# A minibinder for a Corallococcus FixH family protein

The target was a FixH family protein from Corallococcus, possibly a single domain of it.

Target sequence: MTKALLMGMLLWSATSLAATVGTVTSASGRIRVEVLSETTPLRRGVQTFQVRVTDATSGKPVPGVVLAVQPWMPAMNHGISEVPHVTARDPGTFDVSDADLFMPGVWELRFTLKGTVEDSATVTLKLGR

Starting binder: SEEARRRELFRNFRRYLRALREQQAEDPDPDGFNLRRTTANDDKLDAFLRDVLRFMQFDEAFFQRNKAELRAIARQ

The two are predicted to dock like this:
Amino acid sequence: MTKALLMGMLLWSATSLAATVGTVTSASGRIRVEVLSETTPLRRGVQTFQVRVTDATSGKPVPGVVLAVQPWMPAMNHGISEVPHVTARDPGTFDVSDADLFMPGVWELRFTLKGTVEDSATVTLKLGR
Amino acid sequence: SEEARRRELFRNFRRYLRALREQQAEDPDPDGFNLRRTTANDDKLDAFLRDVLRFMQFDEAFFQRNKAELRAIARQ
């Protein structure tokens, strides 16, 4: 094997890996919603994370989903005023940006799934930082 | 009404501060936000309270009127 292959692998091997922040089964029980981030645990402030939407039985990505999320603070009975931006990448995979988790404490990521399905899911977070 | 909504939001914020203090006392995070460490310094506590109130669209005058109460809740 050539030295060039090793150098190439080192450059791309330095990319950060996303880790699971939380996983939940949807309200219907049919969908698994998994939240992943390169920053674990998620921190106070404007955050970016990924969401995987898979069939709860097969584990396969669910195509044609339109995902929305509202970060919610149960203690405040209030959400953030500007909803996060959601970008679909691959079937069942989404980037979420502009999630302003501005307060420490307990947050709920309240997901709405539409399109080929109609469902909901909530991932609970505890922000310390 | 807008006034009723703002009263409820502020009431909920005071409840949140109490809950946050109780949560910190049970499961302190040495590397994260800690309300007790923040309350040891009035400037840090005021900055936190001001930032959260501003995010909820309460102005500086509202913070100034209410800071004594909010500090007391945070320090209980």

Binding was never measured; every structure and outcome here was a computed prediction.

## Helix 3 and the loop facing target Arg129

The first step put leucine in place of the binder's Met56, a helix 3 residue resting on target Met76. Relative to the starting design, the variant was predicted to bind better, and it became the baseline. Leu56 kept that contact, while binder Leu9 reached target Met76 and binder Phe55 reached target Met103. The shorter side chain may have let its neighbors settle closer.

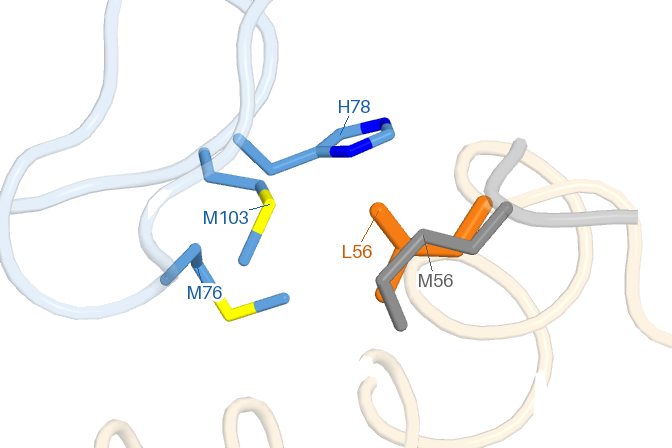
Leucine in place of Met56 near target Met76, His78 and Met103, with the old side chain gray, the new one orange and target residues blue. The close-ups each come from a single predicted structure, whose polar contacts are dashed; a bond that most other predictions lack is treated as absent in the text.

Next came tryptophan in place of Phe33, a loop residue that lay against target Pro104 and formed a backbone hydrogen bond with Gly128. For this variant, the interface was predicted to bind worse, and Phe33 stayed. Trp33 touched Pro104 and Arg129, but the hydrogen bond disappeared, as did binder Asp29's salt bridge to Arg129. The larger ring likely displaced the loop.

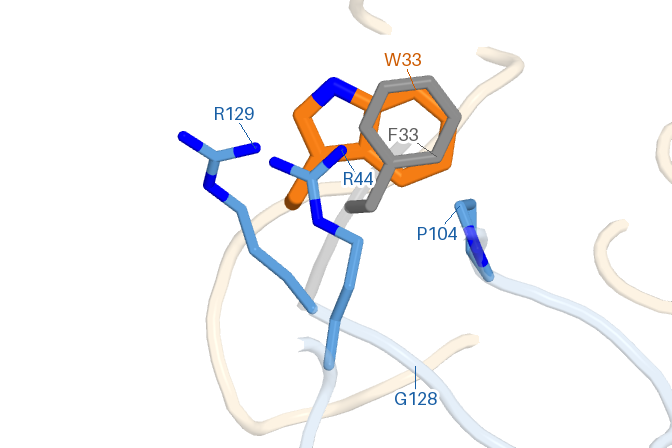
Tryptophan in place of Phe33, with target Arg44, Pro104, Gly128 and Arg129.

In the same loop, asparagine in place of Asp29 altered the residue salt-bridged to target Arg129. After this change, the binder showed a predicted loss in affinity, and the baseline stood. No reliable pose emerged. Asparagine has a similar shape but no charge, so the charge pairing probably mattered.

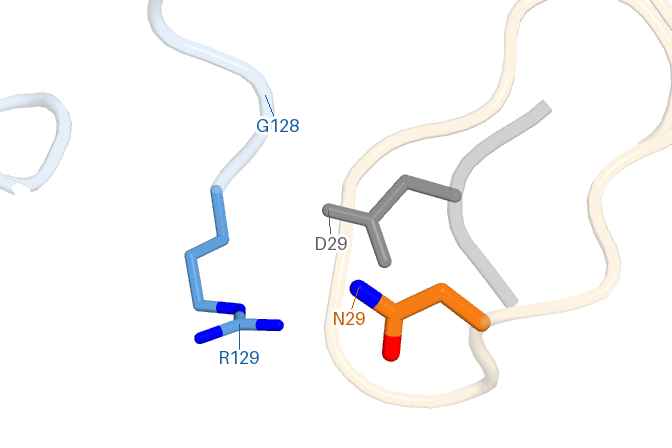
Asparagine in place of Asp29, laid onto the baseline pose beside target Gly128 and Arg129.

Binder Asp51, on helix 3, leaned on target Phe102. With tryptophan in its place, the binder was expected to bind worse, and the change was dropped. Trp51 still met Phe102, but binder Phe55 lost target Met103, suggesting that the bulky ring disturbed nearby packing.

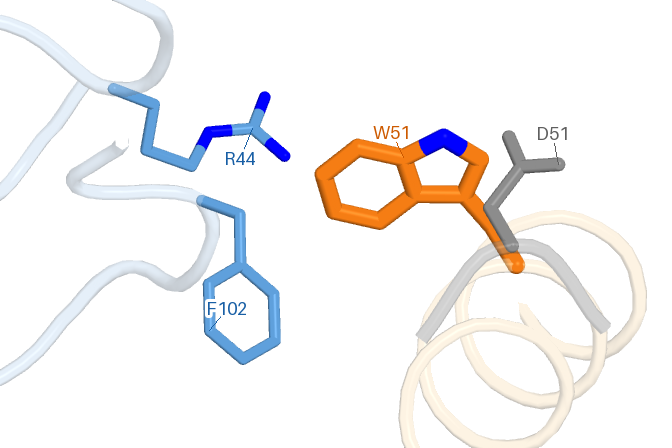
Tryptophan in place of Asp51, with target Arg44 and Phe102.

## Helix 1 and the loop that follows it

The next step tried asparagine in place of Tyr16, which covered target Ala75, Met76 and Met103 from helix 1 and hydrogen-bonded to the Pro104 backbone. This binder was predicted to underperform the baseline by a wide margin and was discarded. It had no dependable pose. A short, polar side chain presumably could neither cover that nonpolar patch nor reach the backbone beyond it.

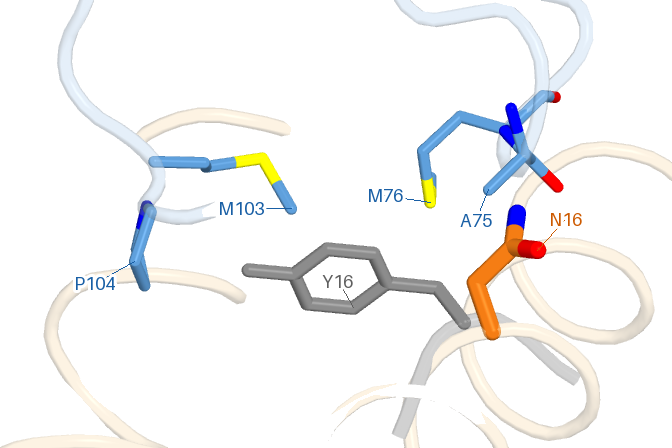
Asparagine in place of Tyr16, laid onto the baseline pose with target Ala75, Met76, Met103 and Pro104.

Glutamate in place of Asp31 lengthened a loop residue that only grazed target Arg129. The predicted effect on binding was an improvement, giving a new baseline. Glu31 lay against Arg129, probably because the extra methylene brought the acidic side chain within reach.

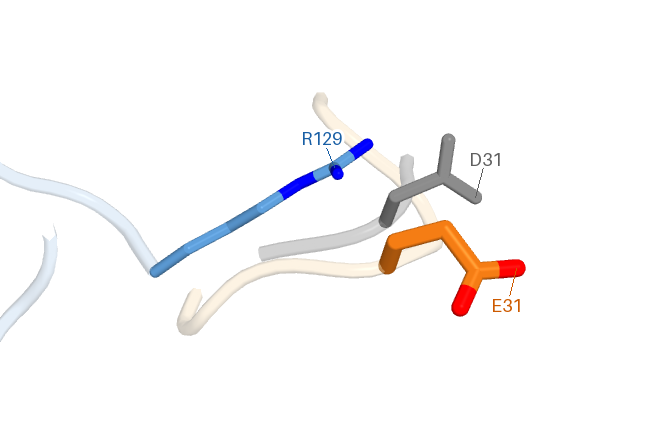
Glutamate in place of Asp31, with target Arg129.

Back on helix 1, phenylalanine in place of Gln23 replaced a residue that brushed target Gly105 and Val106. Relative to the baseline, the variant was predicted to bind far worse, and it was set aside. Phe23 found no lasting contact, and the binder lost the Asp29 salt bridge, the Phe33 backbone bond and Leu9's contact with target Met76. In this sequence, the ring apparently unsettled the pose.

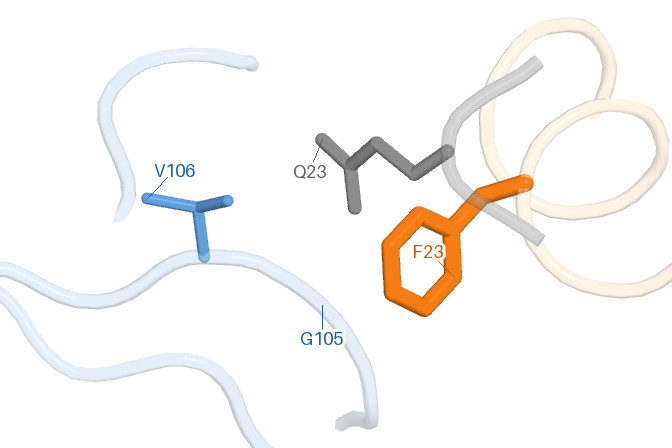
Phenylalanine in place of Gln23, with target Gly105 and Val106.

Then came lysine in place of Asn12, a helix 1 residue that touched target Met76 and hydrogen-bonded to its backbone. For this variant, the interface was computed to bind far worse, and the baseline held. The pose was too uncertain to show why, though the longer, charged side chain may have fitted poorly in these surroundings.

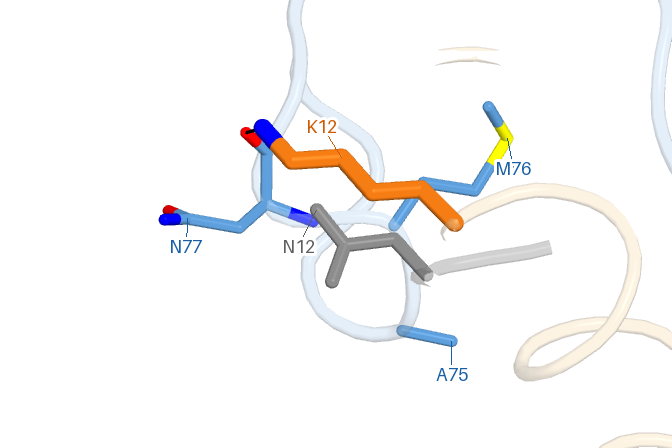
Lysine in place of Asn12, with target Ala75, Met76 and Asn77.

One turn along, glycine in place of Arg15 removed a side chain from a residue hydrogen-bonded to the backbone of target Ala75. After this change, the binder showed a predicted gain in affinity and became the baseline. Gly15 made no steady contact, while binder Phe55 picked up target Asp100. The contacts did not readily explain the gain, especially as glycine usually destabilizes helices.

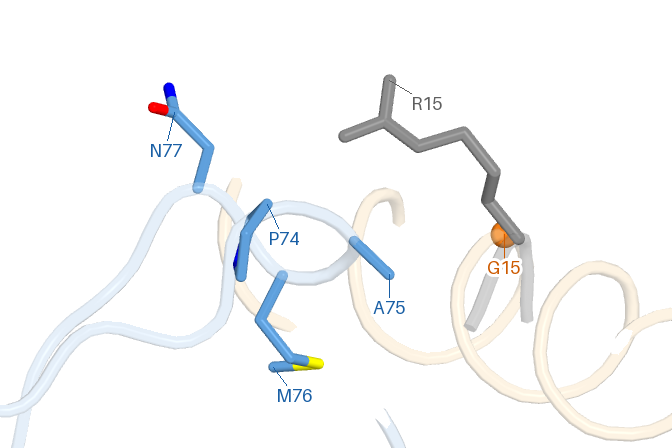
Glycine in place of Arg15, with target Pro74, Ala75, Met76 and Asn77.

## The end of helix 3

Binder Phe58, in the loop after helix 3, had no persistent contact with the target. With leucine in its place, the binder was expected to bind better, and the change was carried forward. Leu58 also stayed clear of the target. Elsewhere, binder Tyr16 reached target Met73, Asp29 pressed against Arg129, and Glu31 formed a salt bridge with it. Binder Leu9 lost its contacts and Asn12 its hydrogen bond. Any benefit was probably indirect, through a shift in how the binder sat.

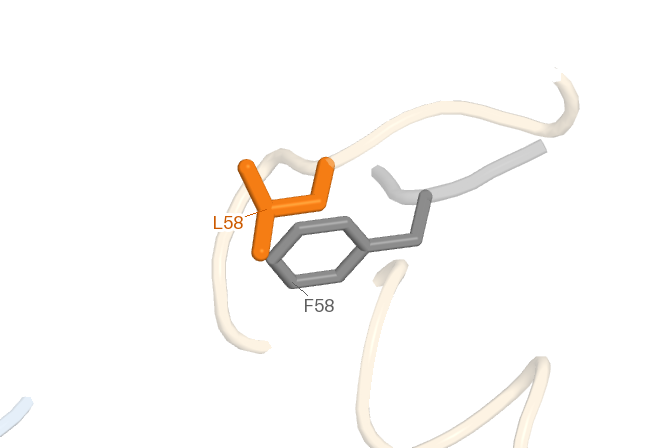
Leucine in place of Phe58, with no target residue near enough to draw.

Next door, aspartate in place of Gln57 changed a loop residue resting on target Ser81. This binder roughly matched the baseline in predicted binding and was not adopted. Asp57 hydrogen-bonded to Ser81, perhaps gaining little because water competes for such polar groups.

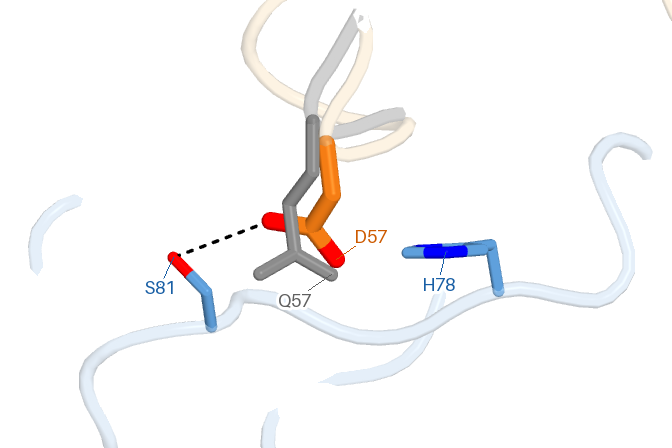
Aspartate in place of Gln57, with target His78 and Ser81.

Asparagine in place of Leu56 followed, where the leucine now touched target Met76 and His78. The predicted effect on binding was about neutral, so leucine stayed. Asn56 only skimmed both residues, but binder Asn12 regained its bond to the Met76 backbone, which may have offset the lost packing.

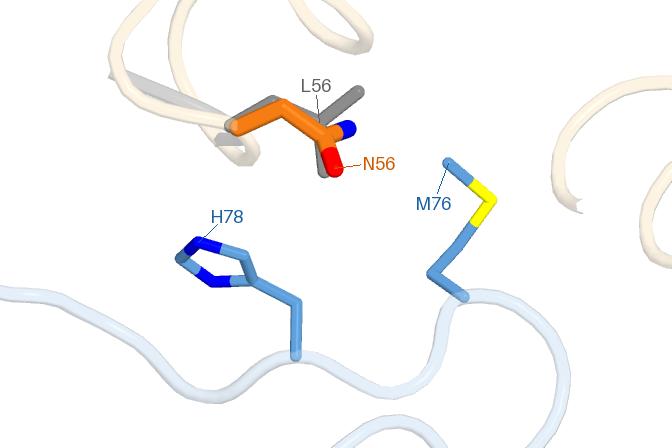
Asparagine in place of Leu56, with target Met76 and His78.

## Around target Pro104 and Phe102

Alanine in place of Leu20 shortened a helix 1 residue that sat against target Pro104. Relative to the baseline, the variant was predicted to bind worse, and Leu20 remained. Ala20 made no steady contact, its methyl group presumably too short to reach the proline ring.

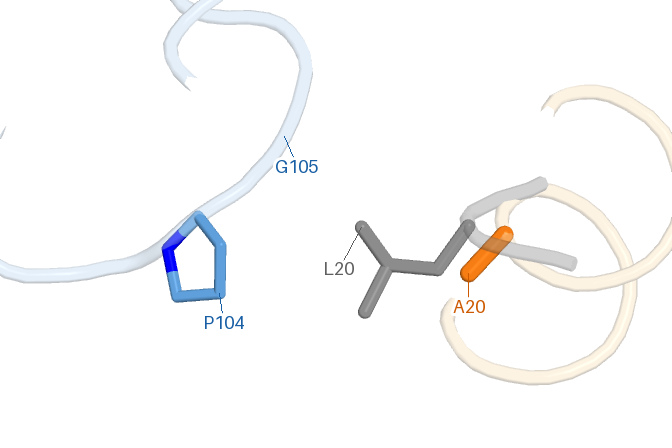
Alanine in place of Leu20, with target Pro104 and Gly105.

Another step put glutamate in place of Asp51, still resting on target Phe102. For this variant, the interface was expected to bind much as before, and the baseline was unchanged. Glu51 kept Phe102 and added a salt bridge to target Arg44, while binder Tyr16 gained packing on Pro104. The flexible side chain seemed easier to accommodate than tryptophan, but its salt bridge brought no evident benefit.

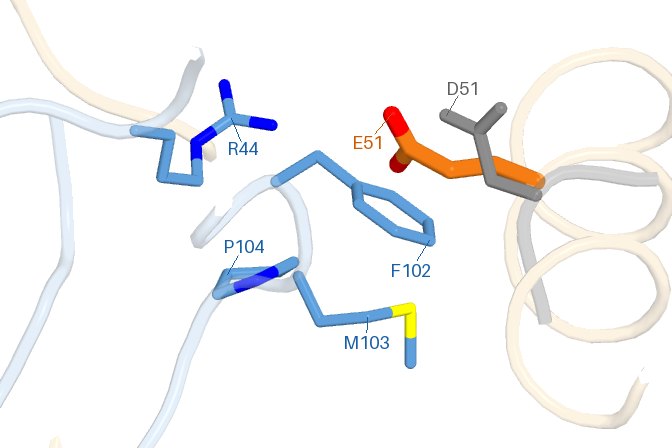
Glutamate in place of Asp51, with target Arg44, Phe102, Met103 and Pro104.

## The flanks of the interface

One step combined lysine in place of Asn12, phenylalanine in place of Gln23, valine in place of Thr39 and aspartate in place of Gln57. Asn12 had touched target Met76, and Gln23 had grazed Gly105, Val106, Lys126 and Leu127. Thr39, on helix 2, had no stable contact, and Gln57 had rested on Ser81. After these changes, the binder showed a predicted gain in affinity, and all four entered the baseline.

Lys12 kept its contact with target Met76 and hydrogen-bonded to the backbones of Met76 and Asn77. Phe23 lay across Gly105, Val106, Lys126, Leu127 and Gly128, and Asp57 hydrogen-bonded to His78 and Ser81. Val39 stayed off the target, while binder Tyr16 lost Ala75 and Phe48 lost Pro104. No single change could be credited. Lys12 and Phe23 had each fared far worse alone, before Gly15 and Leu58 arrived, so their fit probably depended on those changes or on their companions here.

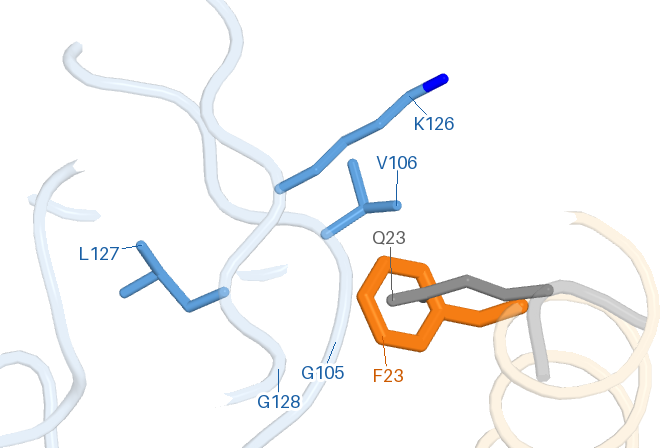
Phenylalanine in place of Gln23, with target Gly105, Val106, Lys126, Leu127 and Gly128.

Binder Asp57 was now hydrogen-bonded to target His78 and Ser81. With asparagine in its place, the binder was predicted to bind about the same, and aspartate was retained. Asn57 only brushed the pair, suggesting that those bonds contributed little.

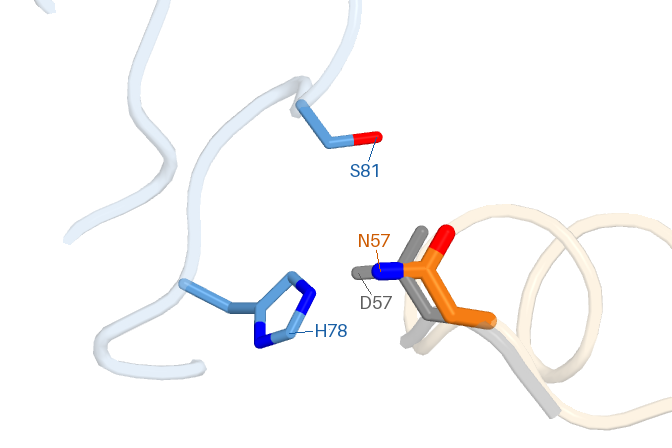
Asparagine in place of Asp57, with target His78 and Ser81.

## The interface as a whole

The best design carried Lys12, Gly15, Phe23, Glu31, Val39, Leu56, Asp57 and Leu58. It was predicted to bind far better than the starting design, with a confidently modelled interface.

Final binder: SEEARRRELFRKFRGYLRALREFQAEDPDPEGFNLRRTVANDDKLDAFLRDVLRFLDLDEAFFQRNKAELRAIARQ

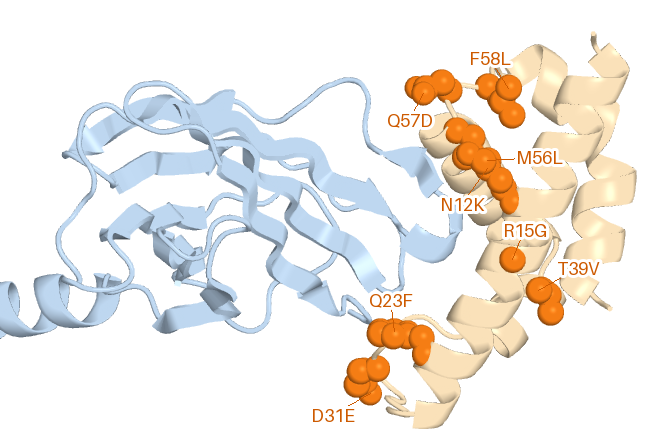
The final complex, with the target pale blue, the binder pale orange and the side chains that differ from the start as orange spheres.

The predictions favored nonpolar cover for target Met73, Met76, Phe102, Met103 and Pro104. This came from tyrosine at binder position 16, which also bonded to the target backbone, leucine at 20 and phenylalanine at 33. Binder Phe55 packed broadly and Val52 met Met103, though neither was varied. Facing target Arg129, the predictions favored acidic side chains: aspartate at 29 and the longer glutamate at 31.

Binder position 51 accepted either acid, 56 took leucine or asparagine, and 57 tolerated glutamine, aspartate or asparagine. Glycine at 15 and leucine at 58 were favored without steady target contact, while lysine at 12 and phenylalanine at 23 were favored only in combination with other changes. The predictions argued against tryptophan at 33 or 51, shrinking the side chains at 16 or 20, and removing the charge at 29.